Tuning a minibinder against a Janthinobacterium plastocyanin-like protein

The target, a plastocyanin-like domain-containing protein from Janthinobacterium, or possibly one domain of it: MALAIAQRKIADKPLTVRIKQHDTITLDWTTDEIVNIHLHGYDQLLTVKPGETNAMRINAAVQGRFPVSAHGYGAQAEGKGKQHKHHRETPLMYLEVLPR

The starting 65-residue minibinder: SEVIKLAKRMSQGEVIFKVKGNRFHLYFEYDDDGDEVPIDLYADTEEELLPVLRILLSEYVAYNQ

A model of the two together, with the target as the first chain:
């Protein structure tokens, strides 16, 4: 499944991708600027770079609704510069794992 | 319960733990470096929540240090 981050979002509202427990899915990430993303609950950390497609492969063992958040963009994603705290950032998307 | 205890270590707000449709539901807002990130967990048994809560707690500790 292809997911493109542009201007620090995938869509105007956070997208929810729904799958069943024990499904396997691959999320193919692209971006317009370097970003670190984290799928919470599945311990998936990924750096996505412009001009590259970075795959996130998930074995959906755990039921729930798990956010994918950005931990840093640009220099912060590269470990450069000091991050300013943001007041409530919306997750890029959610992965929802439903009972079979 | 251990479920509520683990969730409270990560939550900035109220932890909601209830049974709905014969399933356990756990909701809390995960503190991700000052961002409030909603976590919804589902399980057929309370014990199934513990492994995932331990993973989330490990991620929380690693990120917030």
């Amino acid at each position: 499944m292809a997911l493109a981050i542009a201007q620090r979002k995938i869509a105007d509202k956070p997208l929810t991708v729904r799958i069943k427990q024990h499904d396997t899915i691959t999320l193919d990430w692209t971006t317009d600027e370097i970003v670190n993303i984290h799928l919470h609950g599945y311990d998936q950390l990924l750096t996505v770079k412009p001009g590259e497609t970075n795959a996130m492969r998930i074995n959906a063992a755990v039921q729930g609704r798990f956010p994918v958040s950005a931990h840093g963009y640009g220099a912060q994603a590269e470990g450069k510069g000091k991050q300013h705290k943001h007041h409530r950032e919306t997750p890029l998307m959610y992965l929802e794992v439903l009972p079979r | 319960s251990e479920v509520i205890k683990l969730a409270k270590r990560m939550s900035q707000g109220e932890v909601i733990f209830k049974v709905k449709g014969n399933r356990f539901h756990l909701y809390f807002e995960y503190d991700d470096d000052g961002d409030e990130v909603p976590i919804d967990l589902y399980a057929d048994t309370e014990e199934e929540l513990l492994p995932v809560l331990r993973i989330l707690l490990s991620e929380y500790v690693a990120y917030n240090q």

The site had two neighboring parts. Along the target's stretch from Val62 to Pro67, the binder's third strand made a backbone hydrogen bond from Asp40 to target Arg65, and binder Ile39 and Leu41 rested on target Pro67 and Phe66. Beside this, the binder's second strand and second helix met a polar patch formed by target His38, His40, Gly41, Asp43, Ser69 and His71. The structures and outcomes described here were all computed, so they are a model's forecasts of binding and not measurements.

Round 1 tried D32N+E59M on the starting design. Binder Asp32 had hydrogen-bonded to target His40, Ser69 and His71, and binder Glu59 to target His38 and the backbone of Gly41 and Asp43. The mutant was less likely to bind, by the model. Asn32 only grazed the histidines, and Met59 leaned on target Asp43. Losing both sets of hydrogen bonds probably outweighed removing a negative charge near Asp43.

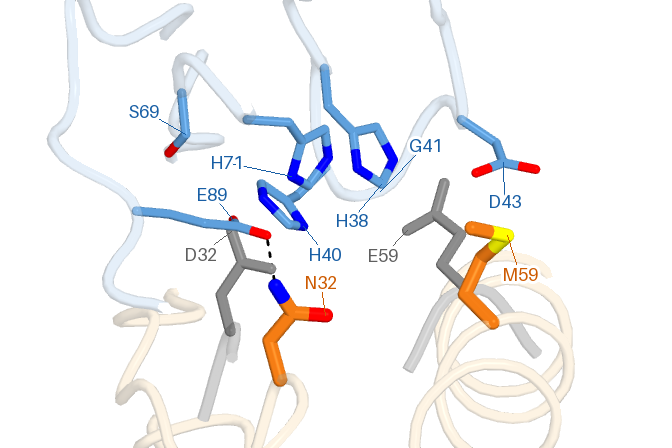
E59M and D32N near target His38, His40, Asp43 and His71, with old side chains in gray, new ones in orange and target residues in blue. The close-ups each come from a single predicted structure, whose polar contacts are dashed; the text goes by what most predictions agree on, which may be fewer bonds.

Round 2 made E36M+P38H+D44E+E59D. Binder Glu36 had formed a salt bridge with target Arg88, Pro38 lay on target Tyr94, Asp44 skimmed target Gln63, and Glu59 held the polar patch. The design scored far below the start, and the model could not place it reliably. Aspartate may be too short for Glu59's hydrogen bonds, though any of the four mutations could have contributed.

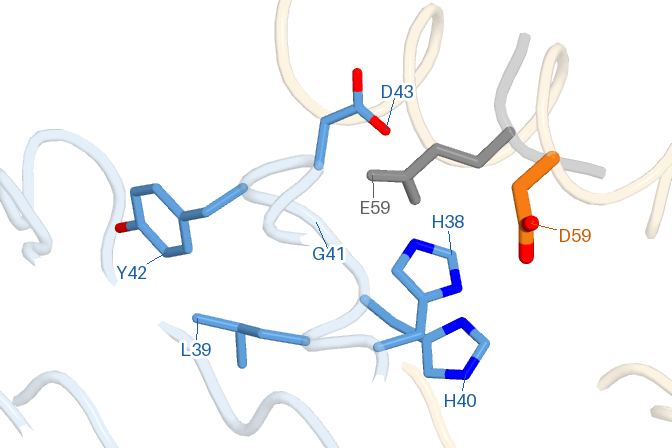
E59D beside the target segment from His38 to Asp43.

In round 3, D32T+P38F+L41Y+V52F replaced the hydrogen-bonding Asp32 and three binder residues that rested on target Tyr94, Phe66 and Val62, respectively. The modelled interaction got weaker, and no dependable arrangement emerged. Three new aromatic rings may have crowded surfaces fitted to smaller side chains.

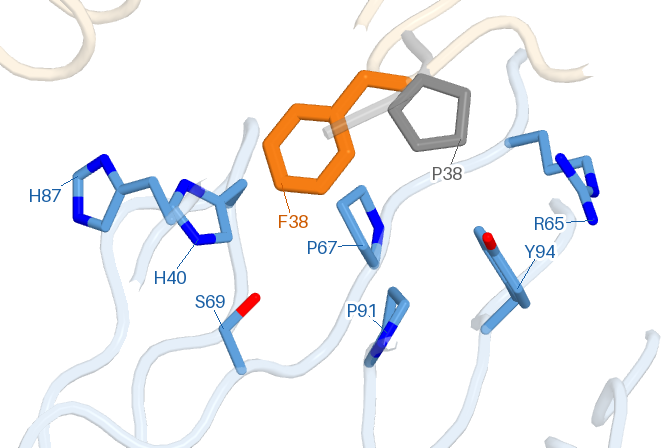
P38F with target Arg65, Pro67, Pro91 and Tyr94.

Round 4 combined R23L+D32T+D40Y+I55H. Binder Arg23 had hydrogen-bonded to target Gln63 and lain against Pro99. Asp32 bonded to the polar patch, Asp40 paired with target Arg65 through its backbone, and Ile55 brushed target Gly41 and Asp43. These mutations were predicted to weaken binding. The binder's placement was uncertain, and although Leu23 cannot make arginine's side-chain hydrogen bond, no single cause could be identified.

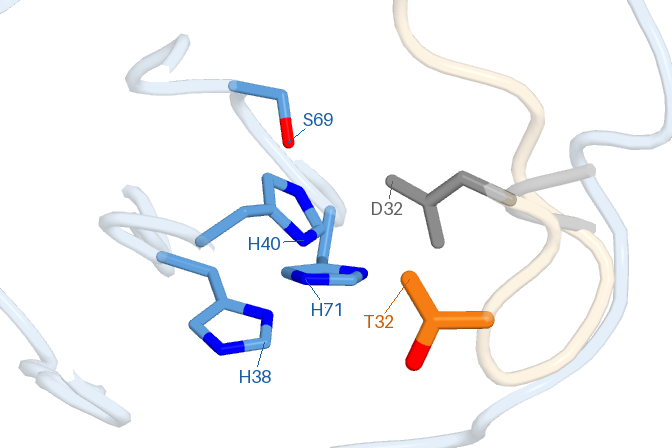
D32T among target His38, His40, Ser69 and His71.

Round 5 introduced R23K+D33A+Y42L+L56K. Alongside Arg23, this altered binder Asp33, in faint contact with target Gln83; Tyr42, which covered target Gln63 and Gly64 and hydrogen-bonded to Glu96; and Leu56, which sat on target His40 and Gly41. The model judged the result much less likely to bind and found no convincing complex. Losing the tyrosine ring and putting a charge where leucine had packed were both plausible costs.

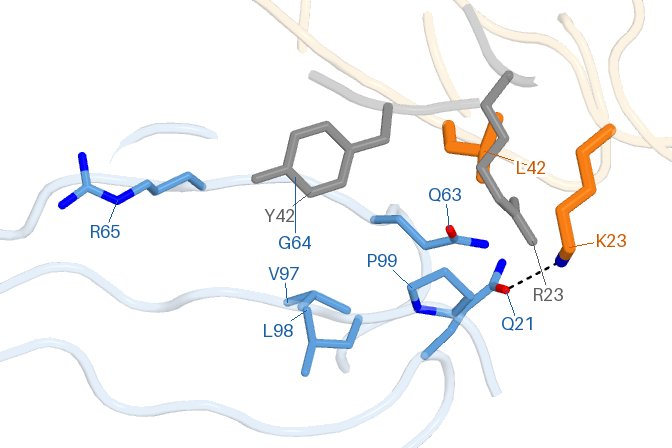
Y42L and R23K near target Gln63, Gly64 and Pro99.

Round 6 tested F28V alone, at a position in the binder's second strand with no persistent target contact. It scored above the start and became the running best. Val28 also stayed clear of the target, while binder Asp33 gained a hydrogen bond to the backbone of target Lys85. The effect was presumably indirect, perhaps a change in how the binder's sheet settled.

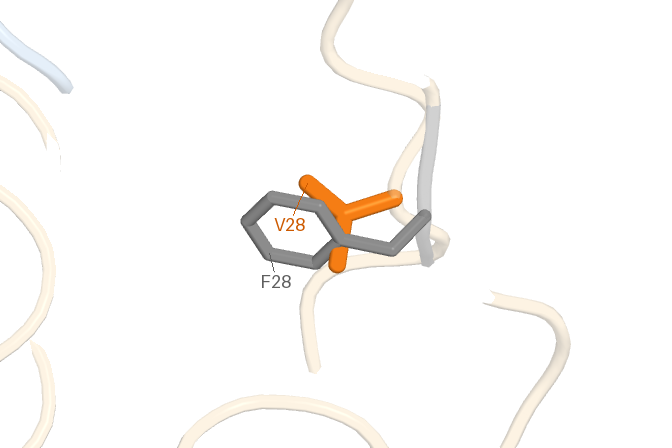
F28V, with no target residue close enough to draw.

Round 7 made the single mutation E59I. In the running best, binder Glu59 lay against target His38, His40 and Asp43 and hydrogen-bonded to the backbone of Gly41 and Asp43. The modelled interaction became much weaker. Ile59 scarcely reached that loop, the binder moved, and its Arg23 and Asp32 lost hydrogen bonds too. Together with the methionine and aspartate variants, this suggested that the position needs both glutamate's reach and its ability to accept hydrogen bonds.

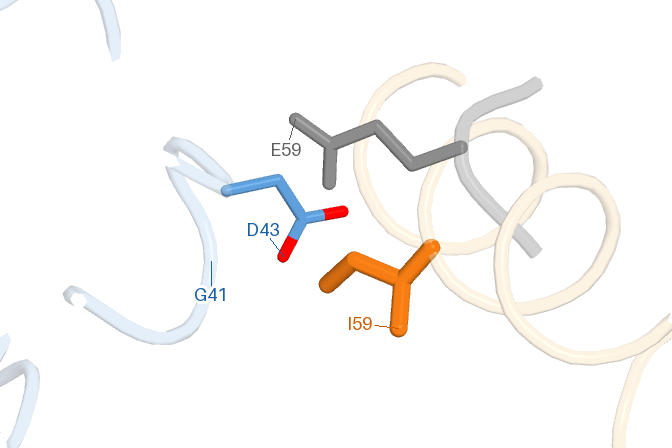
E59I by target Gly41 and Asp43, with the earlier binder superimposed on the new pose.

Round 8 tried Y27R, in the binder's second strand, where the tyrosine had no regular contact with the target. It fell far below the running best. Arg27 made no lasting contact either, yet the binder shifted, its Tyr30 leaving target His40 and its Asp32 losing the bond to His71. Direct contacts did not explain this; the tyrosine may support the binder's own fold.

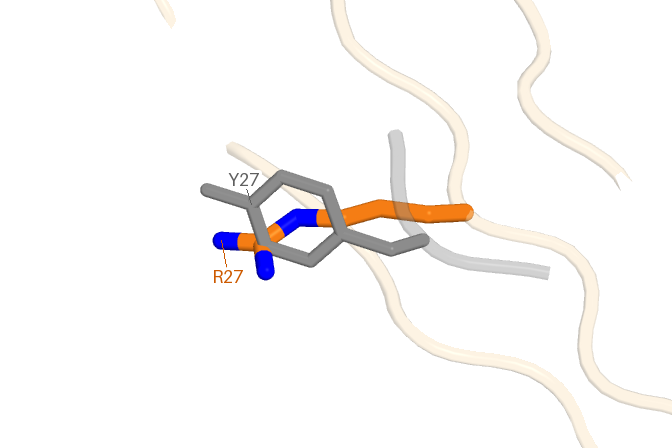
Y27R, with no target residue within drawing range.

Round 9 paired E36P+I55T. By then binder Glu36 only grazed target Arg88, and Ile55 only grazed target Gly41. The pair was predicted to strengthen binding and joined F28V in the running best. Pro36 packed against Arg88, and Thr55 lay lightly by Gly41 and Asp43, although binder Asp32 lost its bond to target His40. Proline may have stiffened the strand, and threonine may suit the polar loop, but their effects were not separated.

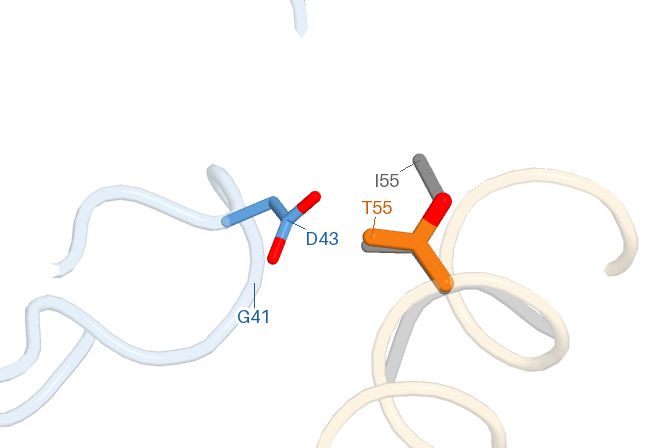
I55T next to target Gly41 and Asp43.

Round 10 made A7M+R23L. Binder Ala7, in the first helix, was away from the interface, whereas Arg23 still engaged target Gln63 and Pro99. By the model, binding became far less likely. Neither new side chain held on to the target, and the binder slid, losing contacts with target His40, Pro67 and Ser69. Arg23 may have tethered one end of the interface, though Met7 could also have disturbed the fold.

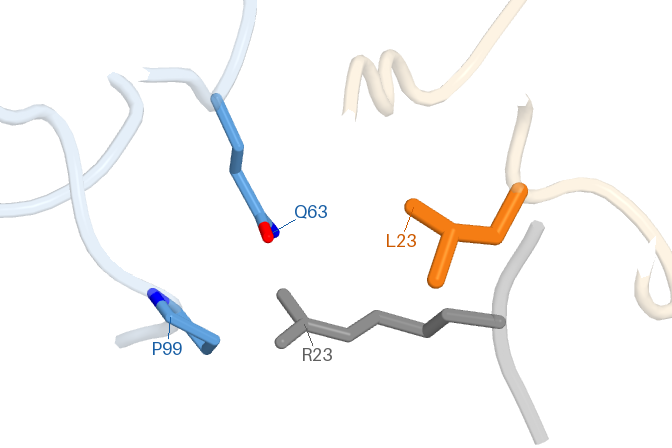
R23L with target Gln63 and Pro99.

In round 11, R23M+T55A replaced the same arginine along with the threonine that skirted target Gly41 and Asp43. The design scored below the running best. Neither Met23 nor Ala55 kept a stable target contact, and binder Leu56 came off target His40. Hydrogen bonds gained at target His38 and His40 apparently did not compensate. Methionine has length, but lacks arginine's hydrogen-bond donors.

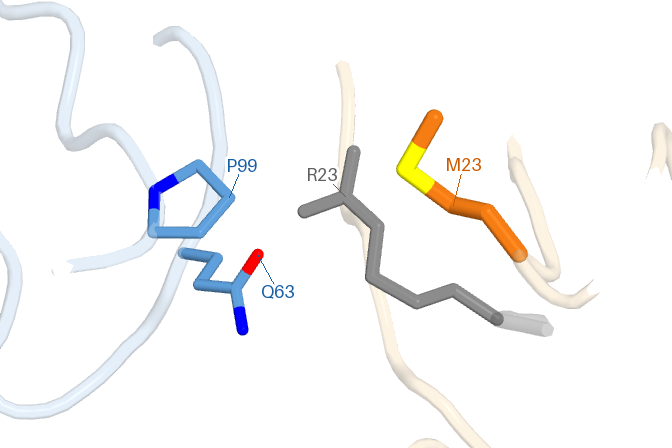
R23M with target Gln63 and Pro99.

Round 12 brought R23G+P38W+L56I+E59M. Binder Arg23 had held target Gln63, Leu56 and Glu59 had covered the target's His40 loop, and Pro38 lightly met target Arg65, Pro67 and Tyr94. The predicted weakening was large. The binder repositioned, with Gly23 and Ile56 out of contact, Trp38 contributing little, and Met59 merely resting on target Gly41. Removing several anchors at once was the likely reason.

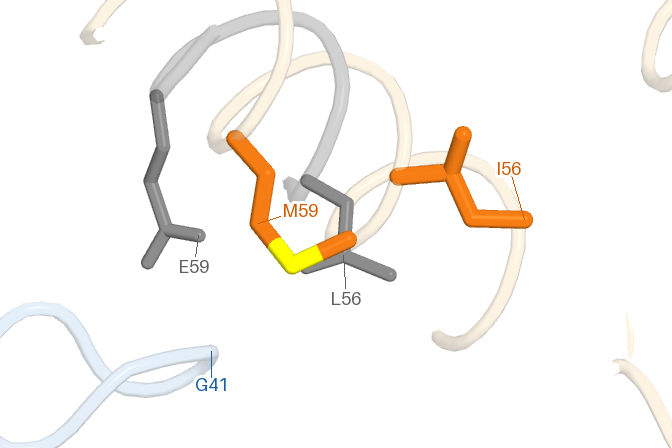
E59M and L56I near target Gly41, with the earlier binder overlaid on the new pose.

Round 13 tested D32P+V37I+Y42P+A62L. Binder Asp32 had bonded to target Ser69, Val37 sat on target Pro67 and Pro91, Tyr42 made a backbone hydrogen bond with target Gln63, and Ala62 had no lasting partner. The mutant scored far below the running best, with no trustworthy placement. Proline has no backbone NH to donate, so two new ones in the strands may have disrupted the sheet and its pairing with the target.

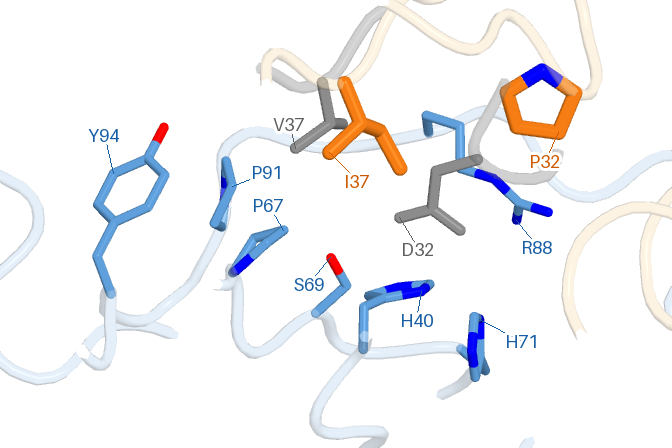
V37I and D32P near target His40, Pro67, Ser69 and Pro91.

Round 14 made Y30L+P36W+A62Q+Y63Q. Binder Tyr30 had rested on target His40, Pro36 on target Arg88, and Tyr63 on target His71 and Lys82, while Ala62 stood free. The modelled interaction weakened. Trp36 still reached Arg88, but the other three new residues made no consistent contact and the binder shifted. The histidines may favor broad aromatic neighbors, although neither tyrosine was tested alone.

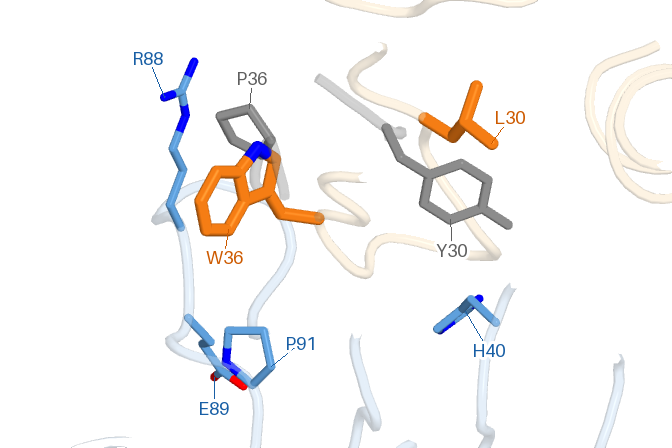
P36W and Y30L with target His40, Arg88, Glu89 and Pro91.

Round 15 tried T55Y+N64D. Binder Thr55 had been just touching target Gly41 and Asp43, and Asn64 had no settled contact. The design was much less likely to bind, by the model. Tyr55 pressed on Gly41 and Asp64 brushed target His38, His40 and His71, but binder Leu56 lost its packing on His40, and Glu59 its packing on His38 and His40. The bulky ring may have propped the helix away, and the added charge may also have mattered.

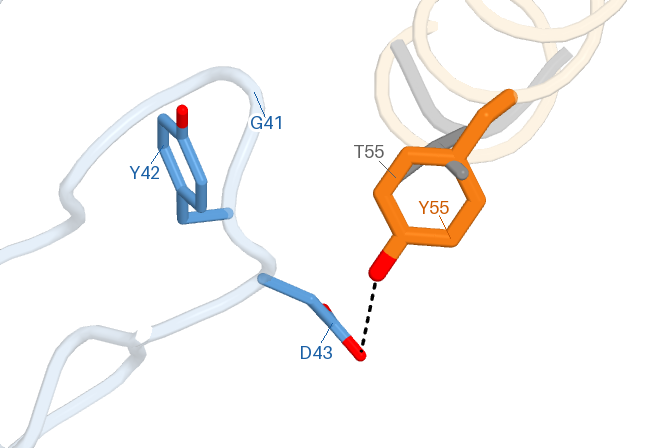
T55Y by target Gly41, Tyr42 and Asp43.

Round 16 introduced D31E+D32S+D35E+P38A. Binder Asp31 had no regular partner, Asp32 bonded to target Ser69, Asp35 met target Arg88 and the backbone of Glu89, and Pro38 skimmed target Arg65, Pro67 and Tyr94. The set scored above the running best and was kept. Glu31 stayed off the target, Ser32 and Ala38 touched it only lightly, and Glu35 lay on target His87. Binder Val37 left target Pro67 and Pro91, while Asp33 gained target His71, and Val52 and Thr55 closed onto target Gly41. Smaller side chains at 32 and 38 may have let the binder reseat, though no one mutation could be credited.

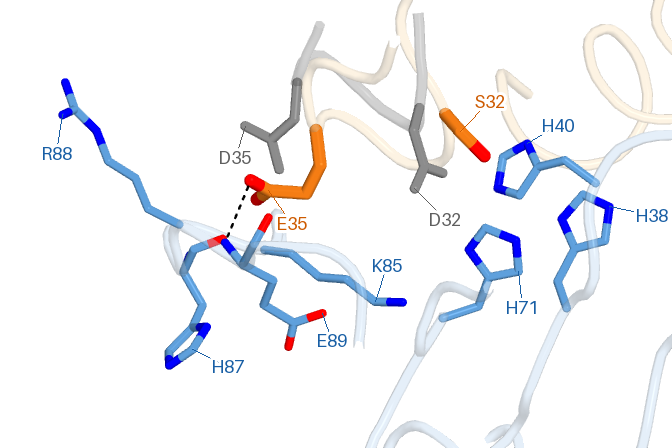
D35E and D32S near target His38, His40, His71, His87 and Arg88.

That design was the best overall, carrying F28V+D31E+D32S+D35E+E36P+P38A+I55T. It scored far above the start, and its interface was predicted with confidence.

Its sequence: SEVIKLAKRMSQGEVIFKVKGNRFHLYVEYESDGEPVAIDLYADTEEELLPVLRTLLSEYVAYNQ

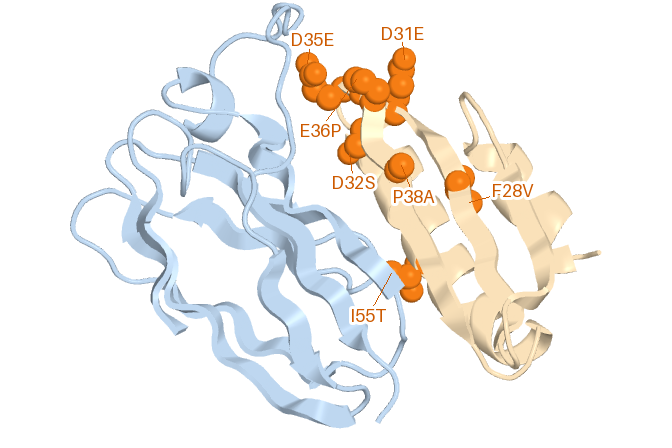
The final complex, with the target in pale blue, the binder in pale orange and side chains that differ from the start as orange spheres.

For this target, the predictions favor a binder strand whose backbone pairs with target Arg65 and Gln63, here through binder Asp40 and Tyr42, with aliphatic side chains at 39 and 41 over target Phe66 and Pro67. Against the polar patch they favor glutamate at binder position 59, the best isolated case, flanked by Val52, Leu56 and a modest polar residue such as Thr55. Tyrosines at binder positions 30 and 63 cover the target's histidines, and arginine at 23 reaches target Gln63 and Pro99, although these were only ever changed alongside other residues. Binder positions 32 and 38 can be small, and neither Asp32's hydrogen bonds nor Glu36's salt bridge proved essential in the model.

The predictions argue against a hydrophobic residue at binder position 59 and, less directly, against replacing Arg23, adding bulky rings at 38 or 55, or putting proline at 32 or 42. Positions away from the interface deserve care as well, since valine was preferred over phenylalanine at 28, while arginine in place of Tyr27 greatly weakened predicted binding.